Interviewer: The target is a carboxymuconolactone decarboxylase family protein from the Vibrio harveyi group, with this sequence: MKEFGSLSERQRELISLNVANYNQCHYCVSGHTFSAKRIGLTLEECSDAQRGIAEDSGEQAMLFLSRTILERKGNISQDDIELAFYNGLTENQIIQVCAWTALNTFSNWVNNITKPKIDFPKIDII

The starting antibody Fv is: VH: EVQLVESGGGLIQPGGSLRLSCAASGLLFSFYPMSWVRQAPGKGLEWVSVIWGSGKAYYADSVKGRFTISRDNSKNTLYLQMNSLRAEDTAVYYCARQQRNDSSWGQGTLVTVSS VL: DIQMTQSPSSLSASVGDRVTITCQASQDIGNNLNWYQQKPGKAPKLLIYDVSKLHTGVPSRFSGSGSGTDFTFTISSLQPEDIATYYCQQQDMYSSTFGQGTRLEIK

The two are predicted to dock like this:
């Protein structure tokens, strides 16, 4: 699934940062900023992703869809799906945005419960 | 590959009615806004209307109240019902997918409104 | 309705020339600006979307710039196959508006 996924590593990190911000996971925000920088994202891009902002319109649509899924608890409308398609997301990408949002939410909750020590540079939740 | 094929054009007198169809293939039709764009002979492009898969529809001011866009998602077909036709409605009518980063157009169907 | 004012309405240029077409929106449209090419008897073809992004397969001699209400389309070195009418387009999910078009001919 992941290696044949329609989401790039960059796109997955942007979504992870957005979701970590939504779920208020300090460990996850710091950890995903660390891994995003290793693949070439700037600190500004990581900060923007926490706010649900991306410069590329397709990536912006992914962050918006991810946030809508979270806010609506998966009860997204036909119009929300059409907005994603209008902005160029494929069916596979829409499903994988949903899947990646759910996986990161699970990870965020586990880390909020267990409170592991942050052993990478600390990044503030925005 | 996305394919859009318009049909139903023809010659009609002013005040008449005509219904255009657009058969779509190669896409998840129900999830894309679909539109009609027209072009009068020798003139520029004019957007006419868009309809969402949900059925929400929007119209150019020039056709509001006279034209009705609709779709049948089970048949992958887009429609344009044109009533109270006028000479200025004479145009080639294109079916198109309304999308930000890509474009799919049919070849068009000619509607001529003349006595 | 948003209005798109395109200029010039026609122009003639030589092969190799730099060609510039402008488009002005009646209100701020953000990045919702596309450029189309239409050859006689054919459906329009998308060249540029989101102001400056080249659609797949479009030669790099085509470019776009601008923001807000003022947008520019450029062919850096005109080729014979570029004879066409060019349209700017504002588009979102609810509506679309085309400029009047620019007919480009080769001297």
């Amino acid at each position: 699934m992941k290696e044949f996924g329609s989401l790039s590593e960059r796109q997955r990190e942007l979504i992870s940062l957005n979701v970590a911000n939504y779920n208020q996971c300090h460990y996850c925000v710091s950890g995903h900023t660390f891994s995003a920088k290793r693949i070439g994202l700037t600190l500004e891009e990581c900060s923007d992703a926490q706010r649900g902002i991306a410069e590329d319109s397709g990536e912006q649509a992914m962050l918006f869809l991810s946030r809508t899924i979270l806010e609506r608890k998966g009860n997204i409308s036909q119009d929300d799906i059409e907005l994603a398609f209008y902005n160029g997301l494929t069916e596979n990408q829409i499903i994988q945005v949903c899947a990646w949002t759910a996986l990161n939410t699970f990870s965020n909750w586990v880390n909020n419960i267990t409170k592991p020590k942050i052993d990478f540079p600390k990044i503030d939740i925005i | 590959e996305v394919q859009l094929v318009e049909s139903g054009g023809g010659l009609i007198q002013p005040g008449g009615s005509l219904r255009l169809s657009c058969a779509a293939s190669g896409l998840l039709f129900s999830f894309y806004p679909m539109s009609w764009v027209r072009q009068a002979p020798g003139k520029g492009l004019e957007w006419v209307s868009v309809i969402w898969g949900s059925g929400k529809a929007y119209y150019a001011d020039s056709v509001k109240g006279r034209f009705t866009i609709s779709r049948d998602n089970s048949k992958n077909t887009l429609y344009l019902q044109m009533n109270s036709l006028r000479a200025e409605d004479t145009a080639v009518y294109y079916c198109a997918r309304q999308q930000r980063n890509d474009s799919s157009w049919g070849q068009g169907t000619l509607v001529t409104v003349s006595s | 309705d948003i209005q798109m004012t395109q200029s010039p309405s026609s122009l003639s240029a030589s092969v190799g020339d730099r060609v510039t077409i402008t488009c002005q929106a009646s209100q701020d449209i953000g990045n919702n600006l596309n450029w189309y090419q239409q050859k006689p008897g054919k459906a329009p073809k998308l060249l540029i979307y989101d102001v400056s992004k080249l659609h797949t397969g479009v030669p790099s001699r085509f470019s776009g710039s601008g923001s807000g209400t003022d947008f520019t389309f450029t062919i850096s070195s005109l080729q014979p196959e570029d004879i066409a009418t060019y349209y700017c387009q504002q588009q979102d999910m609810y509506s679309s508006t085309f400029g009047q078009g620019t007919r480009l001919e080769i001297k």

Designer: All the structures and binding effects we discuss are computed, not measured.

Interviewer: Numbering each chain sequentially, we begin with heavy-chain R to Y at position 100. What happens?

Designer: Predicted binding is greatly reduced. In the starting design, R100 in CDR-H3 lies against target S57, Y86 and N87, hydrogen bonds to N87, and pairs its backbone with that of Y86. With tyrosine, no reliable bound arrangement emerges. A rigid ring may be unable to follow the path of arginine's long, flexible side chain.

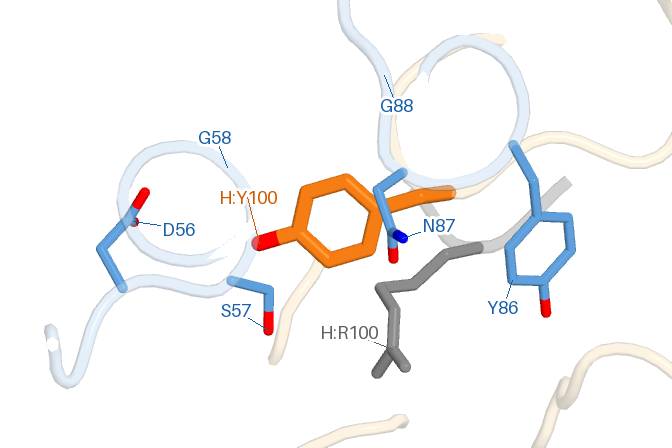
Heavy-chain R to Y at position 100 near target S57, Y86 and N87, with the old side chain gray, the new one orange and target residues blue. Throughout, dashed lines are the polar contacts of just the one model drawn; some don't hold up in repeat predictions, and the text doesn't count them.

Interviewer: What about R to K at the same position?

Designer: Predicted affinity falls. Lysine keeps the backbone pairing and still rests against target Y86 and N87, but gives up the S57 contact and the hydrogen bond to N87. Heavy-chain N101 picks up a hydrogen bond to the target's G88 backbone, while heavy-chain S54 loses its bond to target D79. Positive charge alone seems insufficient, and arginine's broad guanidinium group probably matters.

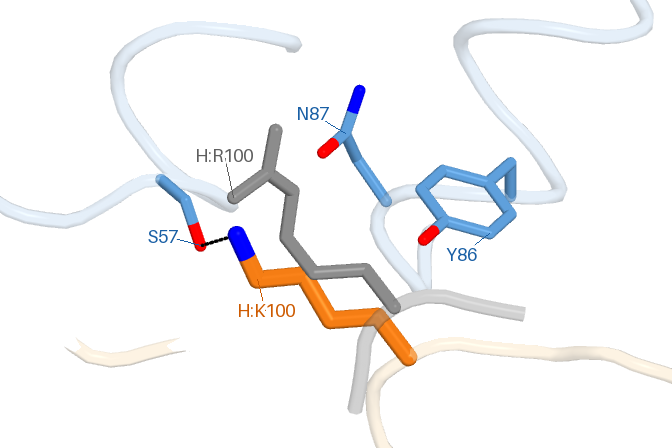
Heavy-chain R to K at position 100, with target S57, Y86 and N87.

Interviewer: And heavy-chain R to G at position 100?

Designer: The predicted effect is strongly negative, and the complex can no longer be modelled with confidence. Glycine removes the side chain that reaches target S57 and N87, and may also loosen the backbone that pairs with Y86. The working design is still the starting one.

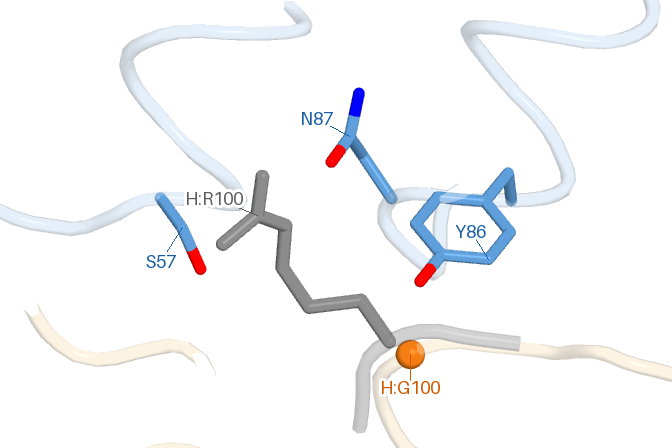
Heavy-chain R to G at position 100, beside target S57, Y86 and N87.

Interviewer: The next trial is heavy-chain Q to F at position 99. How does it fare?

Designer: The modelled interface deteriorates sharply. Q99, also in CDR-H3, hydrogen bonds to the backbone of target F85 and sits against Y86. The phenylalanine variant has no dependable placement on the target. Its ring cannot make that bond and may be too bulky for the space.

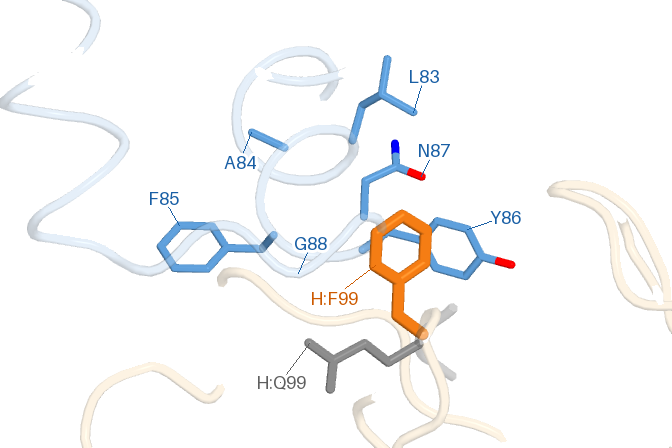
Heavy-chain Q to F at position 99, overlaid on the earlier design's pose, with target residues L83 through G88.

Interviewer: What does heavy-chain Q to I at position 98 do?

Designer: It is predicted to be deleterious. Either residue only grazes target Y86, but other contacts disappear: heavy-chain R100 against target N87, light-chain M93 against Y86, and the bond from heavy-chain S54 to target D79. I would infer that Q98 helps shape CDR-H3 and position its neighbours, a job that a branched, nonpolar residue does less well.

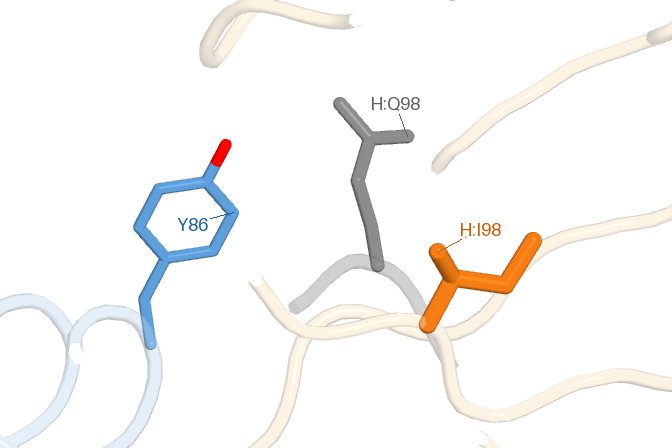
Heavy-chain Q to I at position 98, near target Y86.

Interviewer: Suppose the replacement is heavy-chain Q to N at position 99.

Designer: Predicted binding is reduced. Asparagine still touches target Y86, but the hydrogen bond to the F85 backbone is gone, as is the one between heavy-chain S54 and target D79. It carries the same amide as glutamine on a chain one carbon shorter, so it probably cannot reach.

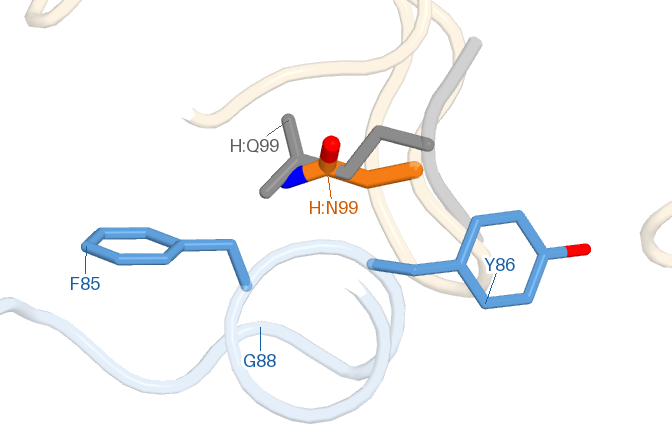
Heavy-chain Q to N at position 99, with target F85, Y86 and G88.

Interviewer: And Q to I at that position?

Designer: Here the predicted effect is negative. Isoleucine maintains contact with target Y86 but has no polar group to offer the F85 backbone, and nothing else shifts. Together, the replacements at heavy-chain position 99 suggest a need for both glutamine's amide and its length, so Q99 stays.

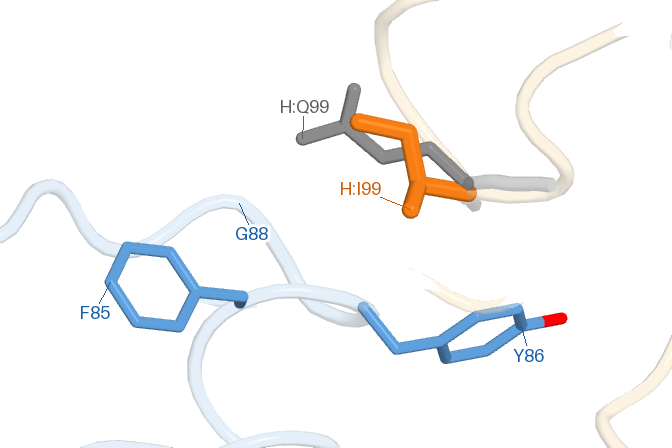
Heavy-chain Q to I at position 99, beside target F85, Y86 and G88.

Interviewer: How does light-chain D to T at position 92 turn out?

Designer: Predicted binding is improved. D92 in CDR-L3 only brushes target Y86, whereas T92 hydrogen bonds to it through its own backbone. Heavy-chain P33 also settles against target E82, although heavy-chain S54 loses its backbone bond to that residue. Since the new bond comes from the backbone, threonine may act by adjusting the loop, and shedding a negative charge could also help on this acidic surface. T92 joins the working design.

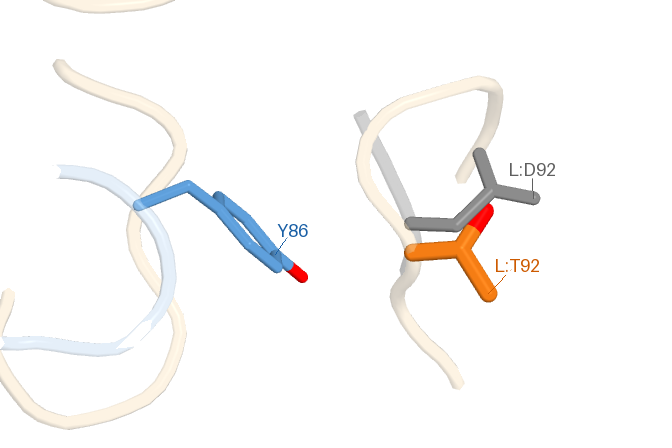
Light-chain D to T at position 92, with target Y86.

Interviewer: What comes of heavy-chain S to R at position 30?

Designer: Predicted affinity rises. This CDR-H1 position makes the same backbone hydrogen bond to target Q78 before and after, so the contacts do not explain the gain. General attraction to acidic target residues such as D79 and E82 is conceivable, but no new salt bridge appears. The working design now carries heavy-chain R30 and light-chain T92.

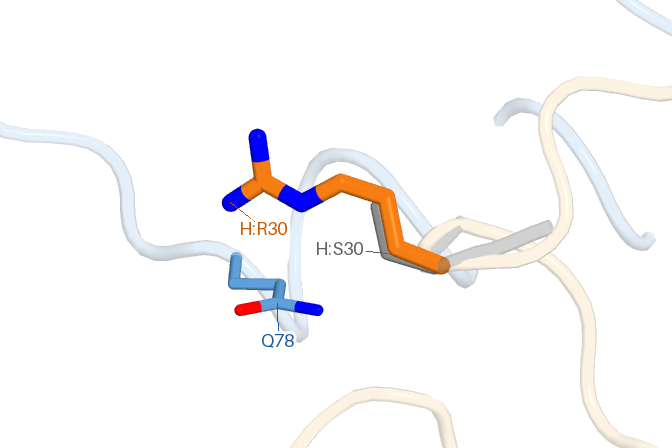
Heavy-chain S to R at position 30, with target Q78.

Interviewer: Next door is heavy-chain F to L at position 31. What is the result?

Designer: The modelled interface deteriorates. F31 spreads across target Q78, I81 and F85, while leucine reaches only F85. Heavy-chain L28 loses its hold on F85 as well. This patch appears to need the breadth of an aromatic ring, which a smaller hydrophobic side chain cannot supply.

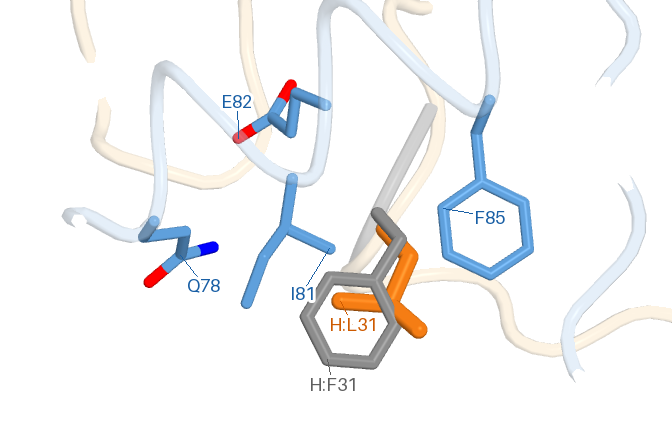
Heavy-chain F to L at position 31, among target Q78, I81, E82 and F85.

Interviewer: What does heavy-chain Q to N at position 99 do in the current working design?

Designer: It is again predicted to be deleterious. Asparagine stays against target Y86 and misses the F85 backbone. This time no other contact is lost, which strengthens the inference that the missing backbone hydrogen bond is responsible.

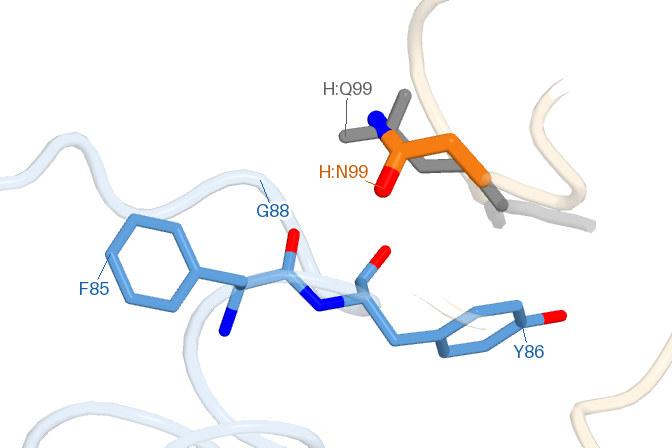
Heavy-chain Q to N at position 99, shown with target F85, Y86 and G88.

Interviewer: Take heavy-chain K to T at position 56.

Designer: Predicted affinity falls. K56 in CDR-H2 forms a salt bridge with target D79, and threonine makes no lasting contact with the target at all. Being short and uncharged, it presumably cannot stand in for lysine opposite that carboxylate. K56 is kept.

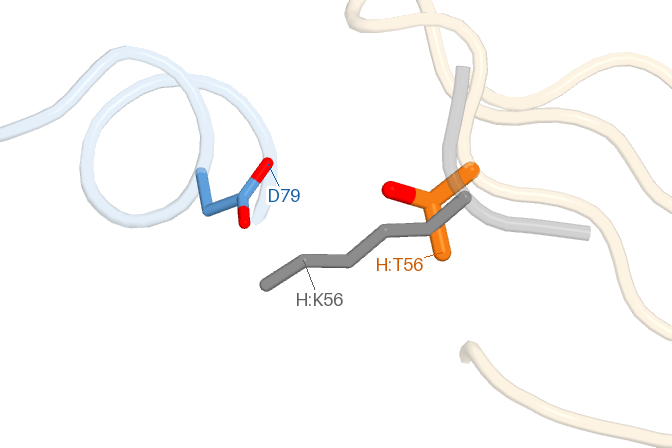
Heavy-chain K to T at position 56, with target D79.

Interviewer: What is the effect of light-chain Q to W at position 91?

Designer: Predicted binding is reduced by a wide margin. Tryptophan presses against target Y86, which the CDR-L3 glutamine only skims, and heavy-chain S54 regains its backbone bond to target E82. But heavy-chain P33 leaves E82, and heavy-chain W52 and S54 both lose target D79. The large ring may push the target out of register with the heavy chain, so a closer local contact comes at a cost elsewhere.

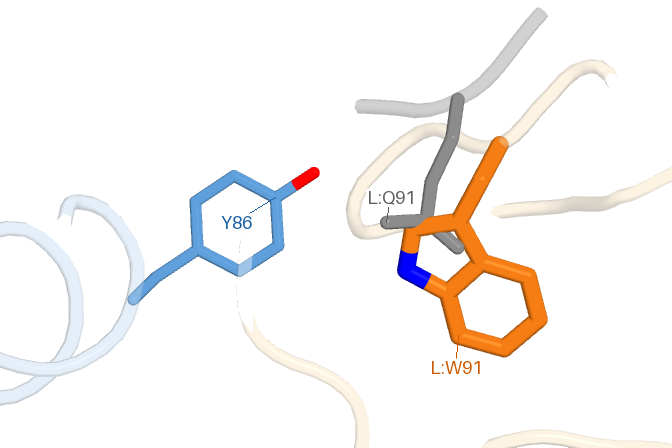
Light-chain Q to W at position 91, beside target Y86.

Interviewer: And heavy-chain W to M at position 52?

Designer: Predicted binding is essentially unchanged. W52 in CDR-H2 lies against target D79 and E82, whereas methionine makes only a glancing contact with E82, and heavy-chain S54 loses its bond to D79. The contacts do not explain why this costs so little, though a ring resting on charged side chains may contribute less than its size suggests. With no gain, the working design keeps W52.

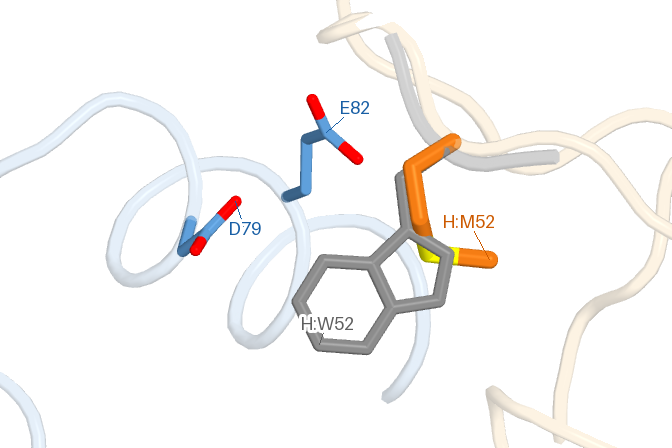
Heavy-chain W to M at position 52, with target D79 and E82.

Interviewer: How about heavy-chain N to S at position 101?

Designer: The predicted effect is negative. N101 lightly touches target Y86 and G88, and serine retains only the faint G88 contact. So small a difference hardly accounts for the outcome. Asparagine may help hold CDR-H3 in shape beside R100, but that is conjecture.

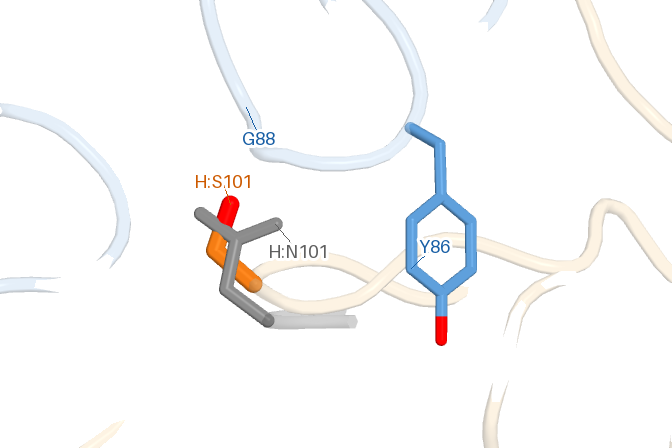
Heavy-chain N to S at position 101, near target Y86 and G88.

Interviewer: What happens with heavy-chain G to D at position 53?

Designer: Predicted affinity falls steeply. Aspartate preserves this CDR-H2 position's backbone hydrogen bond to target E82 and adds a bond to target Q78. However, heavy-chain R30 and F31 both lose their contacts with Q78. The new side chain seems to draw Q78 away from CDR-H1, and its negative charge is probably unwelcome near target D79 and E82. G53 stays.

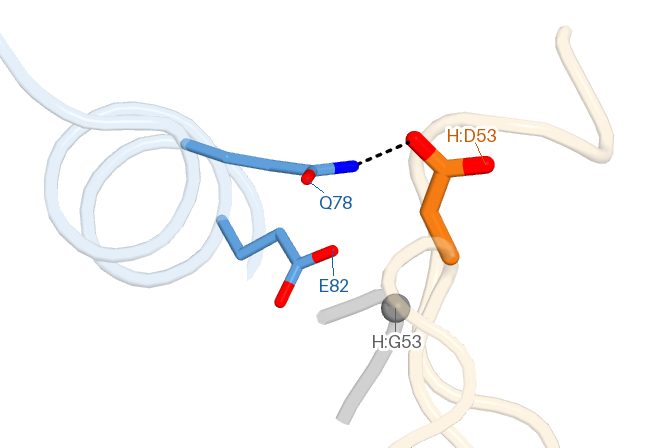
Heavy-chain G to D at position 53, with target Q78 and E82.

Interviewer: Which design comes out best overall?

Designer: The one combining light-chain D to T at position 92 with heavy-chain S to R at position 30. Its predicted binding is greatly improved over the start, although confidence in the modelled interface is only moderate.

Its sequence is: VH: EVQLVESGGGLIQPGGSLRLSCAASGLLFRFYPMSWVRQAPGKGLEWVSVIWGSGKAYYADSVKGRFTISRDNSKNTLYLQMNSLRAEDTAVYYCARQQRNDSSWGQGTLVTVSS VL: DIQMTQSPSSLSASVGDRVTITCQASQDIGNNLNWYQQKPGKAPKLLIYDVSKLHTGVPSRFSGSGSGTDFTFTISSLQPEDIATYYCQQQTMYSSTFGQGTRLEIK

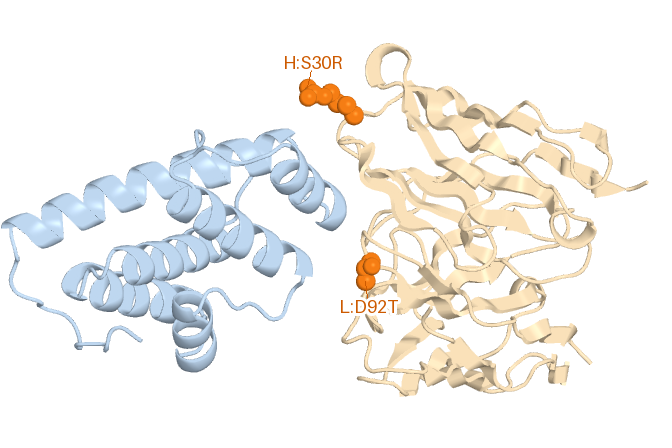
The whole final complex, with the target pale blue, the binder pale orange and the side chains that differ from the start as orange spheres.

Interviewer: So what does this target want from a binder?

Designer: The predictions favor a precise fit to the target helix running from Q78 to N87. At one end, they favor heavy-chain Q99, whose amide reaches the F85 backbone, and heavy-chain R100, which spans S57, Y86 and N87. Along the helix, they favor an aromatic ring at heavy-chain position 31 over Q78, I81 and F85, a long positive side chain at 56 opposite D79, and glycine at 53. Arginine at heavy-chain position 30 and threonine at light-chain position 92 are also preferred, for less certain reasons.

The light chain adds M93 against target E82, L83 and Y86, D50 bonded to target S57, and K53 paired with target D56, though none of these is tested by replacement. Heavy-chain position 52 tolerates methionine, whereas heavy-chain Q98 and N101 are best retained despite their light contact.

The predictions argue against bulky rings at heavy-chain positions 99 and 100 or light-chain position 91, against shortening the side chains at heavy-chain 31, 56, 99 and 100, and against an acid at heavy-chain 53, where the added contact comes at the expense of those already holding the helix.